# Antibody binding to the tRNA-binding domain of a methionine–tRNA ligase

The antibody Fv covers a surface of strands and loops on the tRNA-binding domain of Haloquadratum walsbyi methionine–tRNA ligase, where hydrophobic side chains and exposed backbone lie alongside charged residues. All structures and binding outcomes here are computed predictions rather than measurements.

Target sequence: EFEELDLRVAEIIETEPIEDADKLARIVVDLGIEQRQLVAGIRQLHDLDDLIGETVVIVANLEKAEIFGVESNGMLLAAGADADLLTTREDADPGTSIQ

Starting design: VH: EVQLVESGGGLVQPGGSLRLSCAASGFTFSDYEMNWVRQAPGKGLEWVGEILPEKHGGTTHYAESVKGRFTISRDDSKNSLYLQMNSLKTEDTAVYYCARNAPRSSWSAYNYDNFDPWGQGTTVTVSS VL: DIVMTQTPLSLSVTPGQPASISCKSSQSLLHVALFRPLNWVLQKPGQSPQRLIYEISNRSSGVPDRFSGSGSGTDFTLKISRVEAEDVGVYYCMQGLDHPTFGQGTKLEIK

Predicted complex (target, then binder):
């Protein structure tokens, strides 16, 4: 089951709260050769402006979804109740595969 | 044992005010988002609002039906959650429950609500 | 708001028989394999609500294995394989994606 997930390093390049939602934000990440938009439930747990430039890990092979009218094409990974975002110790390049 | 006990309900006239309390025990109260949910007589459950932990700014959100009239607060030193209800209307008549947003089991970055436990409830009646 | 629609609103079941309750959301609740913000809550007669199932299919502590939850996207189901007398009460589905909304409730009675 883990082998079916495509985990990639990405860099957050844009954040925006989703209007009509309390918990959701629109996040654009850089994967090196492409950019991806995703919806994440981190709005109440992080300062969205502080996330720009951060190295994160996403699931890149999910089916697209639409949430509050916003397309989500990936899932941001985090740990615990505070949504501590998964990253790499040395800021691996966007698009790097996790194995 | 994790427990939530509501108090402060009673009879109040339309336009009046009432303050509900929820006493928590058996867990580290300051770590958890807390919620109020109500149930009108013979009706289903309706979320009223939430308050986040202080480490996340103590931010509150409310259902549209109570926004501007109800205020949620917490006192982590007393393990207590509060609901201040102003400008009460007859449609606010309900049993009011507090609920803890339980720990998440997933490793995704989505914040979501998953209530466990619920308190026993306290009854608010708004009537002339 | 995300509207949760339950069917049926009432069930009358002979003890030992199965029961099934459907819950449909007005929009997708994200990728259910990884993020599963759909819960079931039981309110027994004269009692406060209590969590029955969380994250679509996980039973809360003390909940018998005759209860099971399933579903994806917008369609979710709670099943009781053999109804017992203590199962009477009102069952609510609840989505927790943003701020929670509840289904109308399904009242389960013993025939």
């Amino acid at each position: 089951e883990f082998e079916e997930l495509d985990l990639r390093v990405a860099e957050i390049i844009e954040t925006e709260p989703i209007e009509d939602a309390d918990k959701l934000a629109r996040i654009v990440v850089d994967l090196g050769i492409e950019q991806r938009q995703l919806v994440a439930g981190i709005r109440q747990l992080h300062d969205l402006d502080d996330l720009i430039g951060e190295t994160v890990v996403i699931v890149a092979n999910l089916e697209k979804a639409e949430i509050f009218g916003v397309e989500s094409n990936g899932m941001l990974l985090a740990a615990g109740a505070d949504a501590d975002l998964l990253t790499t110790r040395e800021d691996a390049d966007p698009g790097t595969s996790i194995q | 044992e994790v427990q939530l006990v509501e108090s402060g309900g009673g009879l109040v006239q339309p336009g009046g005010s009432l303050r509900l309390s929820c006493a928590a025990s058996g867990f580290t109260f300051s770590d958890y988002e807390m919620n109020w949910v109500r149930q009108a007589p013979g009706k289903g459950l309706e979320w009223v609002g939430e308050i986040l932990p202080e480490k996340h700014g103590g931010t509150t959100h409310y259902a549209e039906s109570v926004k501007g009239r109800f205020t949620i607060s917490r006192d982590d030193s007393k393990n207590s959650l509060y609901l201040q209800m102003n400008s009460l209307k007859t449609e606010d008549t309900a049993v009011y429950y507090c609920a803890r947003n339980a720990p998440r089991s997933s490793w995704s970055a989505y914040n979501y609500d998953n209530f466990d436990p619920w308190g026993q409830g306290t009854t608010v009646t708004v009537s002339s | 708001d995300i509207v949760m629609t339950q069917t049926p609103l009432s069930l009358s079941v002979t003890p030992g028989q199965p029961a099934s309750i459907s819950c449909k959301s007005s929009q997708s609740l994200l990728h259910v394999a990884l993020f599963r913000p759909l819960n079931w809550v039981l309110q027994k007669p004269g009692q406060s609500p209590q969590r029955l199932i969380y994250e679509i299919s996980n039973r809360s502590s003390g909940v018998p294995d005759r209860f099971s939850g399933s579903g994806s996207g917008t369609d979710f189901t709670l099943k009781i394989s053999r109804v017992e007398a203590e199962d009477v009460g009102v069952y609510y589905c609840m989505q927790g994606l943003d701020h929670p909304t509840f289904g109308q409730g399904t009242k389960l009675e013993i025939k």

Numbering is sequential along each chain, not by an antibody scheme. At the start, CDR-H3 hydrogen-bonds to the backbone of target Gly41, Leu76 and Ala78. CDR-H2 reaches target Gln44 and Asp82, CDR-L1 covers target Leu62, Ile67 and Met75, and CDR-L3 meets target Asp22 and Lys23.

## CDR-H2 and its neighbouring loops

Heavy-chain His56Lys with light-chain Leu34Ser, when placed in the starting design, leaves predicted binding about where it was. Lys56 forms a salt bridge with target Asp82 while heavy-chain Lys55 loses its own, so the charge pair merely changes hands. Ser34 gives up leucine's packing against target Leu5, Val59 and Leu62 and only grazes Met75. Neither change is kept.

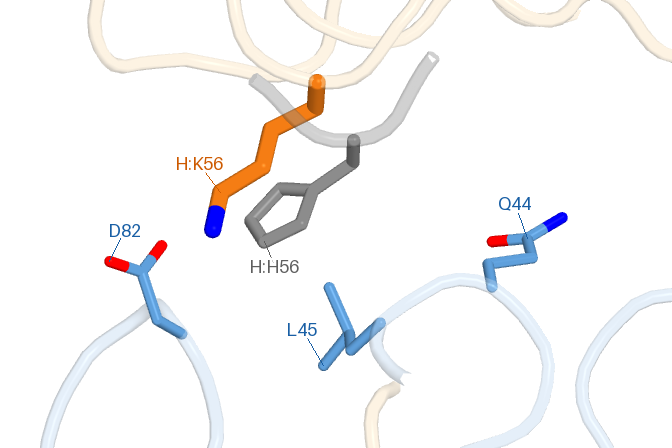
Heavy-chain His56Lys, with the old side chain in gray, the new one in orange, and target Gln44, Leu45 and Asp82 in blue. Each close-up shows one of several predicted models, with close polar atoms joined by dashes; the text goes by what most predictions agree on, which may be fewer bonds.

With light-chain His31Phe and His99Tyr in place, the modelled target is engaged about as well as by the starting design, which stays. Tyr99 lies against target Asp22 and Lys23 and hydrogen-bonds to Gln44, where histidine hardly reached Asp22. Phe31 loosens the contact with target Leu62, so gains and losses may cancel.

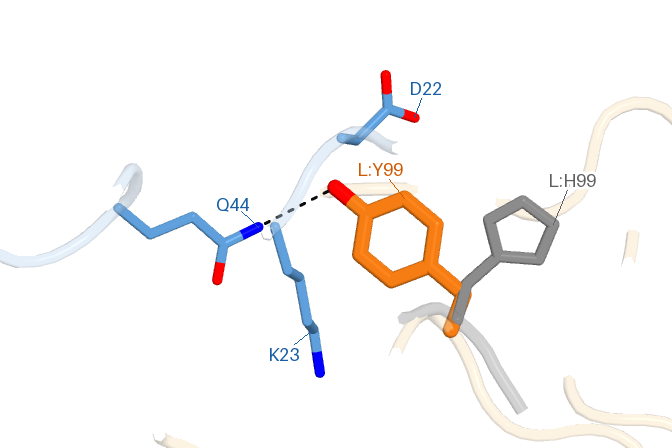
Light-chain His99Tyr beside target Asp22, Lys23 and Gln44.

All told, the heavy-chain Lys55Tyr and Ala109Met variant is predicted to bind more weakly, and is dropped. Lys55 paired with target Asp82, and Ala109 sat against target Leu76, backbone bonded to backbone. Lost charge or crowding could be responsible, but the variant yields no reliable structure to show which.

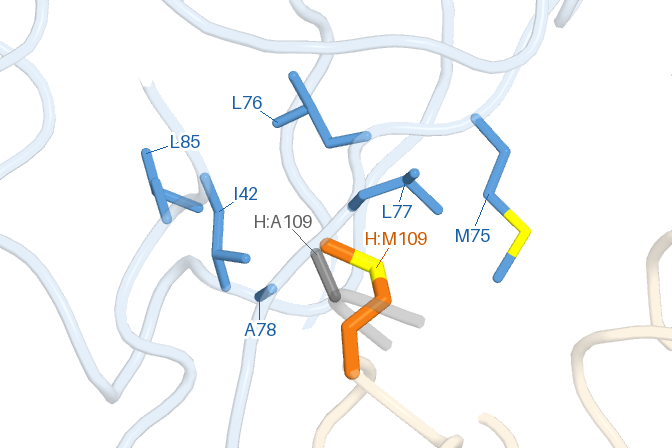
Heavy-chain Ala109Met with target Ile42, Met75 to Ala78, and Leu85.

## CDR-H3 along the target backbone

With heavy-chain Trp107Tyr in place, the binder roughly matches the starting design in predicted binding. Tryptophan covered target Leu5 and Leu77 and made a backbone hydrogen bond to Ala78; the smaller tyrosine holds no consistent contact. New contacts from heavy-chain Ala109 and Tyr110 may compensate. The starting design stays.

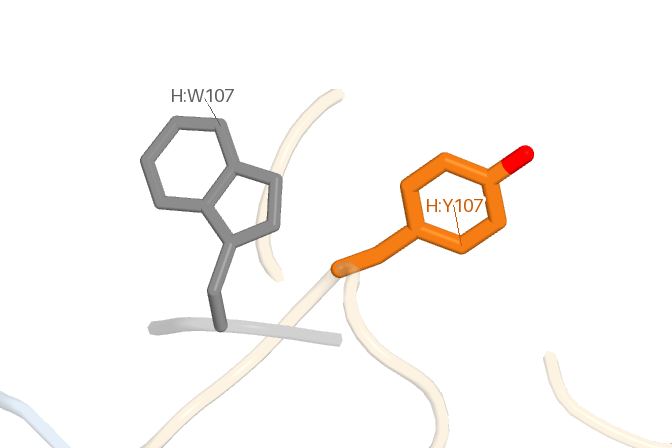
Heavy-chain Trp107Tyr, with the old binder laid onto the new pose and no target residue near enough to draw.

Heavy-chain Trp107Tyr combined with light-chain His31Pro and Leu34Gly is expected to leave binding much as is. Here Tyr107 keeps the backbone bond to target Ala78, and Pro31 takes over histidine's packing on target Leu62. Gly34 sheds nearly all of leucine's contacts, again suggesting that they are dispensable. The variant is not adopted.

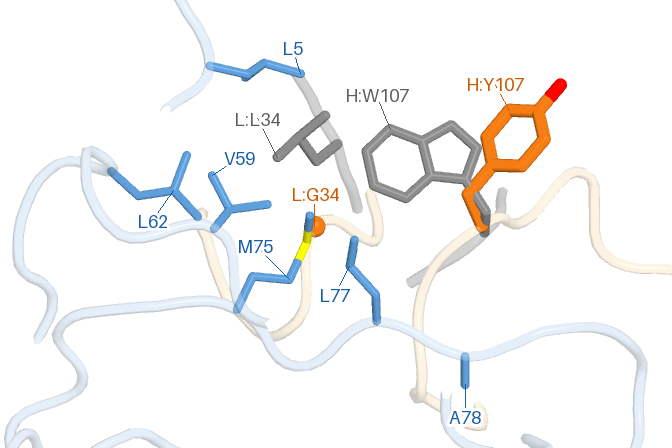
Heavy-chain Trp107Tyr and light-chain Leu34Gly with target Leu5, Val59, Leu62, Met75, Leu77 and Ala78.

If heavy-chain Ser108Asp and Asn111Tyr are introduced, the computed verdict is essentially no change, and neither is kept. Asp108 loses serine's contact with target Met75, an unlikely partner for a carboxylate. Tyr111 loses asparagine's hydrogen bonds to target Gly41 and Gln44 but retains Leu45 and adds packing on Lys23, perhaps an even trade.

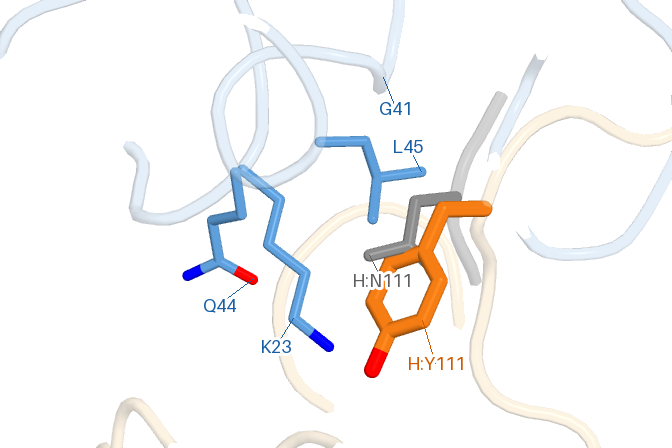
Heavy-chain Asn111Tyr among target Lys23, Gly41, Gln44 and Leu45.

Heavy-chain Tyr110Phe with light-chain Val32Ser, when placed in the starting design, favorably shifts predicted binding. Phe110 gives up tyrosine's hydrogen bond and packing with target Val39, stays on Ala40 and Gly41, and reaches Leu24. A ring without a hydroxyl plausibly suits these nonpolar neighbours. However, Ser32 also touches target Leu62, where valine had no steady partner, so the credit cannot be assigned. This becomes the best design so far.

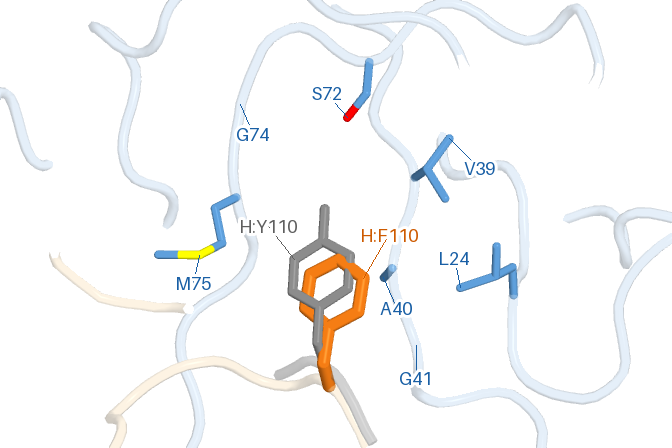
Heavy-chain Tyr110Phe among target Leu24, Val39, Ala40, Gly41 and Met75.

With heavy-chain Ala109Ile and Phe110Leu and light-chain His99Lys in place, the modelled target is engaged far worse than by the best design so far. Ile109 loses alanine's backbone bond to target Leu76, and Leu110 loses the ring's contacts with target Leu24 and Gly41. Lys99 gains a hydrogen bond to the backbone of target Asp20, apparently too little to offset a disturbed CDR-H3. All three are discarded.

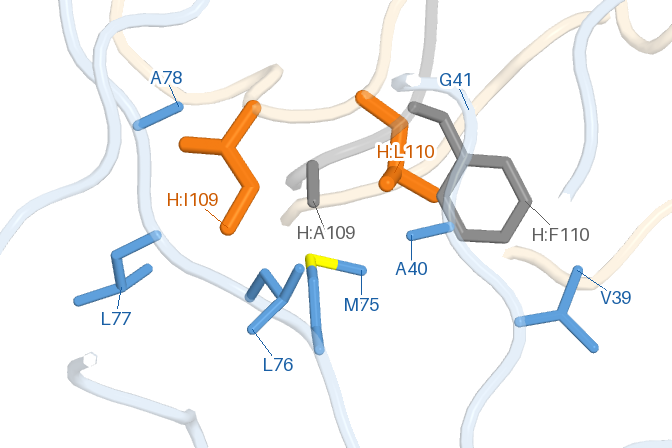
Heavy-chain Ala109Ile and Phe110Leu near target Val39 to Gly41 and Met75 to Ala78, with the old binder laid onto the new pose.

## The salt bridges to target Lys23 and Asp82

All told, the variant with heavy-chain Asp113Thr and light-chain Ser60Asp is predicted to bind more weakly, and is set aside. Thr113 reduces a salt bridge with target Lys23 to a hydrogen bond. Light-chain position 60 has no steady contact either way, making the lost charge pair the likelier cause, although heavy-chain Glu33 picks up a bridge to the same lysine.

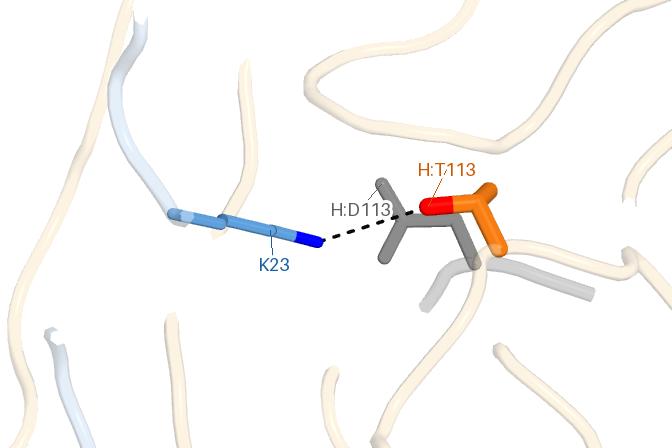
Heavy-chain Asp113Thr beside target Lys23.

With heavy-chain Lys55His in place, the binder is computed to roughly match the best design so far. A hydrogen bond replaces the salt bridge to target Asp82, suggesting that a polar partner suffices here. CDR-H3 also trades backbone bonds to target Leu76 and Ala78 for extra packing by heavy-chain Phe110. Lysine is retained.

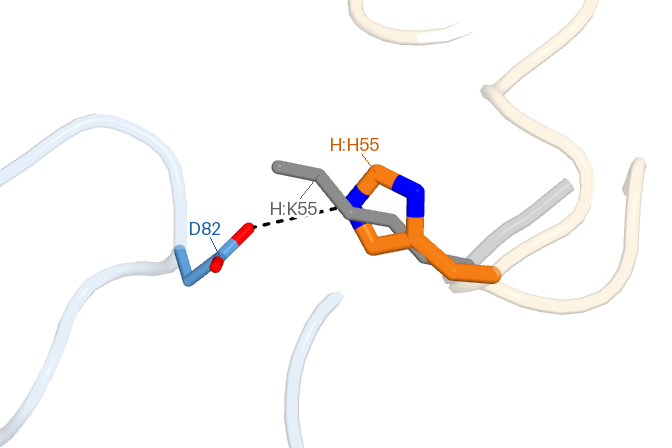
Heavy-chain Lys55His beside target Asp82.

## Around target Met75 and Leu24

The combination of heavy-chain Trp107Tyr and Ser108Ile with light-chain Phe35Leu is expected to improve binding. Tyr107 rests on target Leu77, where tryptophan had most recently met Phe2, and preserves the backbone bond to Ala78. Ile108 offers target Met75 more hydrocarbon than serine did, while Leu35, like phenylalanine, only brushes it. Since Trp107Tyr alone was neutral earlier, isoleucine is a plausible contributor, but it is not isolated. All three carry forward.

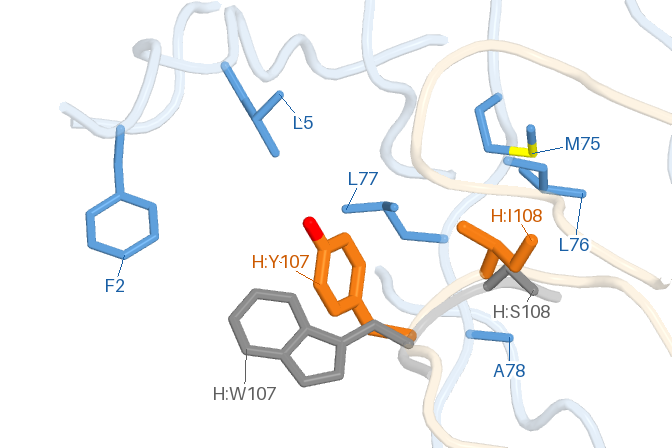
Heavy-chain Trp107Tyr and Ser108Ile with target Phe2, Leu5 and Met75 to Ala78.

If heavy-chain Ile108Tyr is introduced, the predicted verdict is a large impairment. Tyrosine still contacts target Met75, but heavy-chain Phe110 loses that methionine, and heavy-chain Tyr107 and Arg104 lose their bonds to the target backbone. The ring probably needs more room than the site offers and displaces its neighbours. Isoleucine stays.

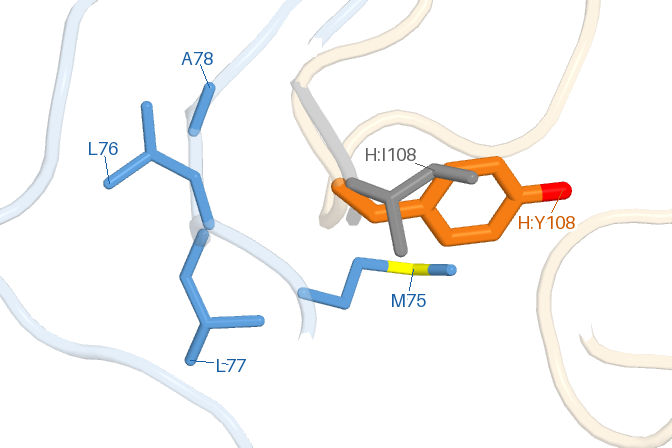
Heavy-chain Ile108Tyr alongside target Met75, Leu76, Leu77 and Ala78.

Heavy-chain Ala109Glu with light-chain Leu97Asp and Asp98Glu, when placed in the best design so far, shifts predicted binding very unfavorably. The pose moves, and Glu109 loses alanine's backbone bonds to target Gly41 and Leu76. Asp97 gives up leucine's packing on target Ile67 and Phe68, while Glu98 keeps most of aspartate's contacts. Putting charges against nonpolar surface is the probable cost. None is kept.

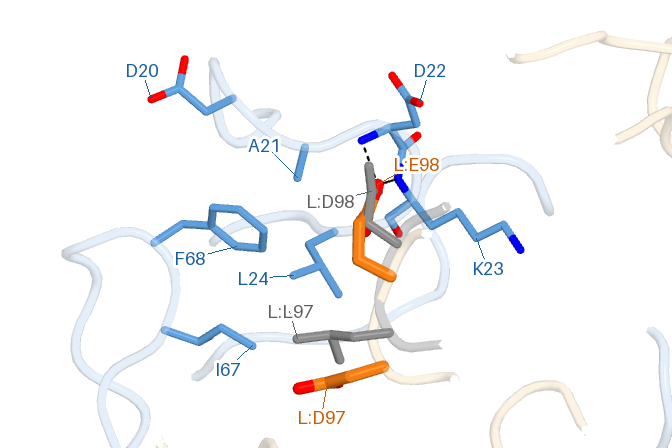
Light-chain Asp98Glu and Leu97Asp with target Asp20 to Leu24, Ile67 and Phe68.

With heavy-chain Phe110Ser in place, the modelled target is engaged far worse than by the best design so far. Phenylalanine spanned target Leu24, Val39, Ala40, Gly41 and Met75; serine reaches only Gly41. Its new hydrogen bond there seems a poor substitute for filling a hydrophobic pocket, and phenylalanine remains.

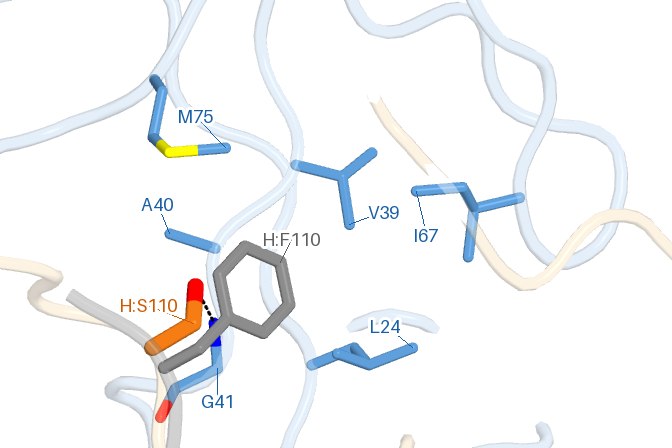
Heavy-chain Phe110Ser among target Leu24, Val39, Ala40, Gly41 and Met75.

## The CDR-L1 and CDR-H2 flanks

All told, the light-chain His31Ala variant is predicted to bind more strongly, and becomes the best design so far. Histidine lay against target Leu62, Ala65, Ser72 and Met75 and hydrogen-bonded to Glu63 and Ser72. Alanine has no steady contact, so its own interactions cannot explain the gain. It may let the loop settle, as light-chain Gln27 and Leu30 regain target Ile67, and Leu30 also regains target Val39.

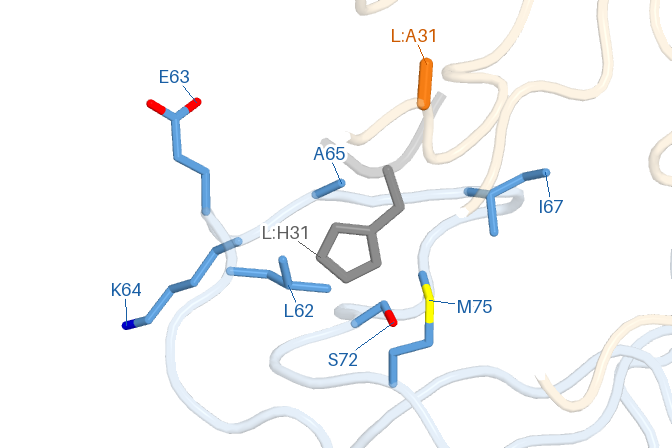
Light-chain His31Ala near target Leu62 to Ala65, Ile67, Ser72 and Met75.

With heavy-chain Glu54Lys, His56Tyr and Ile108Thr in place, the binder is predicted to underperform the best design so far. Position 54 still lacks a steady partner, Tyr56 reproduces histidine's contacts with target Leu45 and Asp82, and Thr108 still meets target Met75. These contacts explain little. Threonine's polarity may matter, as may the hydrogen bonds lost between target Gln44 and heavy-chain Glu50 and His61. The variant is dropped.

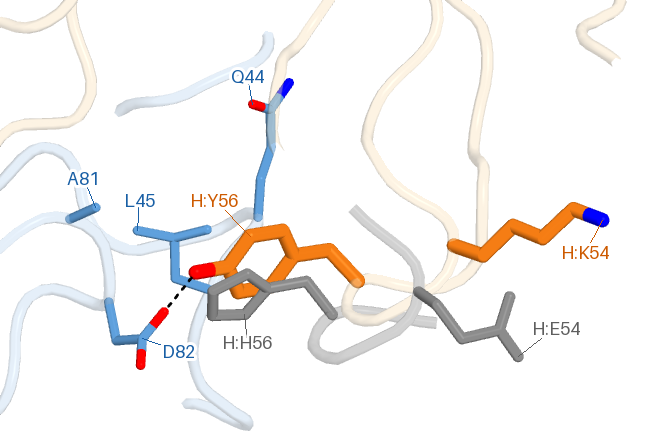
Heavy-chain His56Tyr and Glu54Lys with target Gln44, Leu45, Ala81 and Asp82.

## The whole interface

The best design overall carries heavy-chain Trp107Tyr, Ser108Ile and Tyr110Phe with light-chain His31Ala, Val32Ser and Phe35Leu. It is predicted to bind far better than the start, through a confidently modelled interface.

Final design: VH: EVQLVESGGGLVQPGGSLRLSCAASGFTFSDYEMNWVRQAPGKGLEWVGEILPEKHGGTTHYAESVKGRFTISRDDSKNSLYLQMNSLKTEDTAVYYCARNAPRSSYIAFNYDNFDPWGQGTTVTVSS VL: DIVMTQTPLSLSVTPGQPASISCKSSQSLLASALLRPLNWVLQKPGQSPQRLIYEISNRSSGVPDRFSGSGSGTDFTLKISRVEAEDVGVYYCMQGLDHPTFGQGTKLEIK

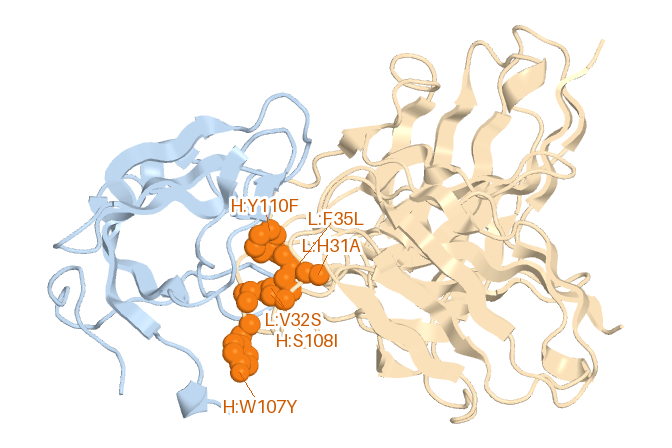
The final complex, with the target in pale blue, the binder in pale orange, and side chains that differ from the start as orange spheres.

The predictions favor a closely fitted CDR-H3. Heavy-chain position 110 does best with phenylalanine between target Leu24, Val39 and Met75, and position 108 with a medium-sized hydrophobic side chain on that methionine. Alanine suits heavy-chain 109, whose backbone bonds to target Gly41 and Leu76: every larger replacement fares worse, though always alongside other changes. Heavy-chain 107 accepts tryptophan or tyrosine.

Around this core, the favored design keeps heavy-chain Asp113 opposite target Lys23, polar partners for target Gln44 and Asp82, and light-chain Leu30 and Leu97 on nonpolar surface, with a small side chain at light-chain 31. The predictions argue against shrinking heavy-chain Phe110, putting a bulky ring at heavy-chain 108, or introducing acids together at heavy-chain 109 and light-chain 97.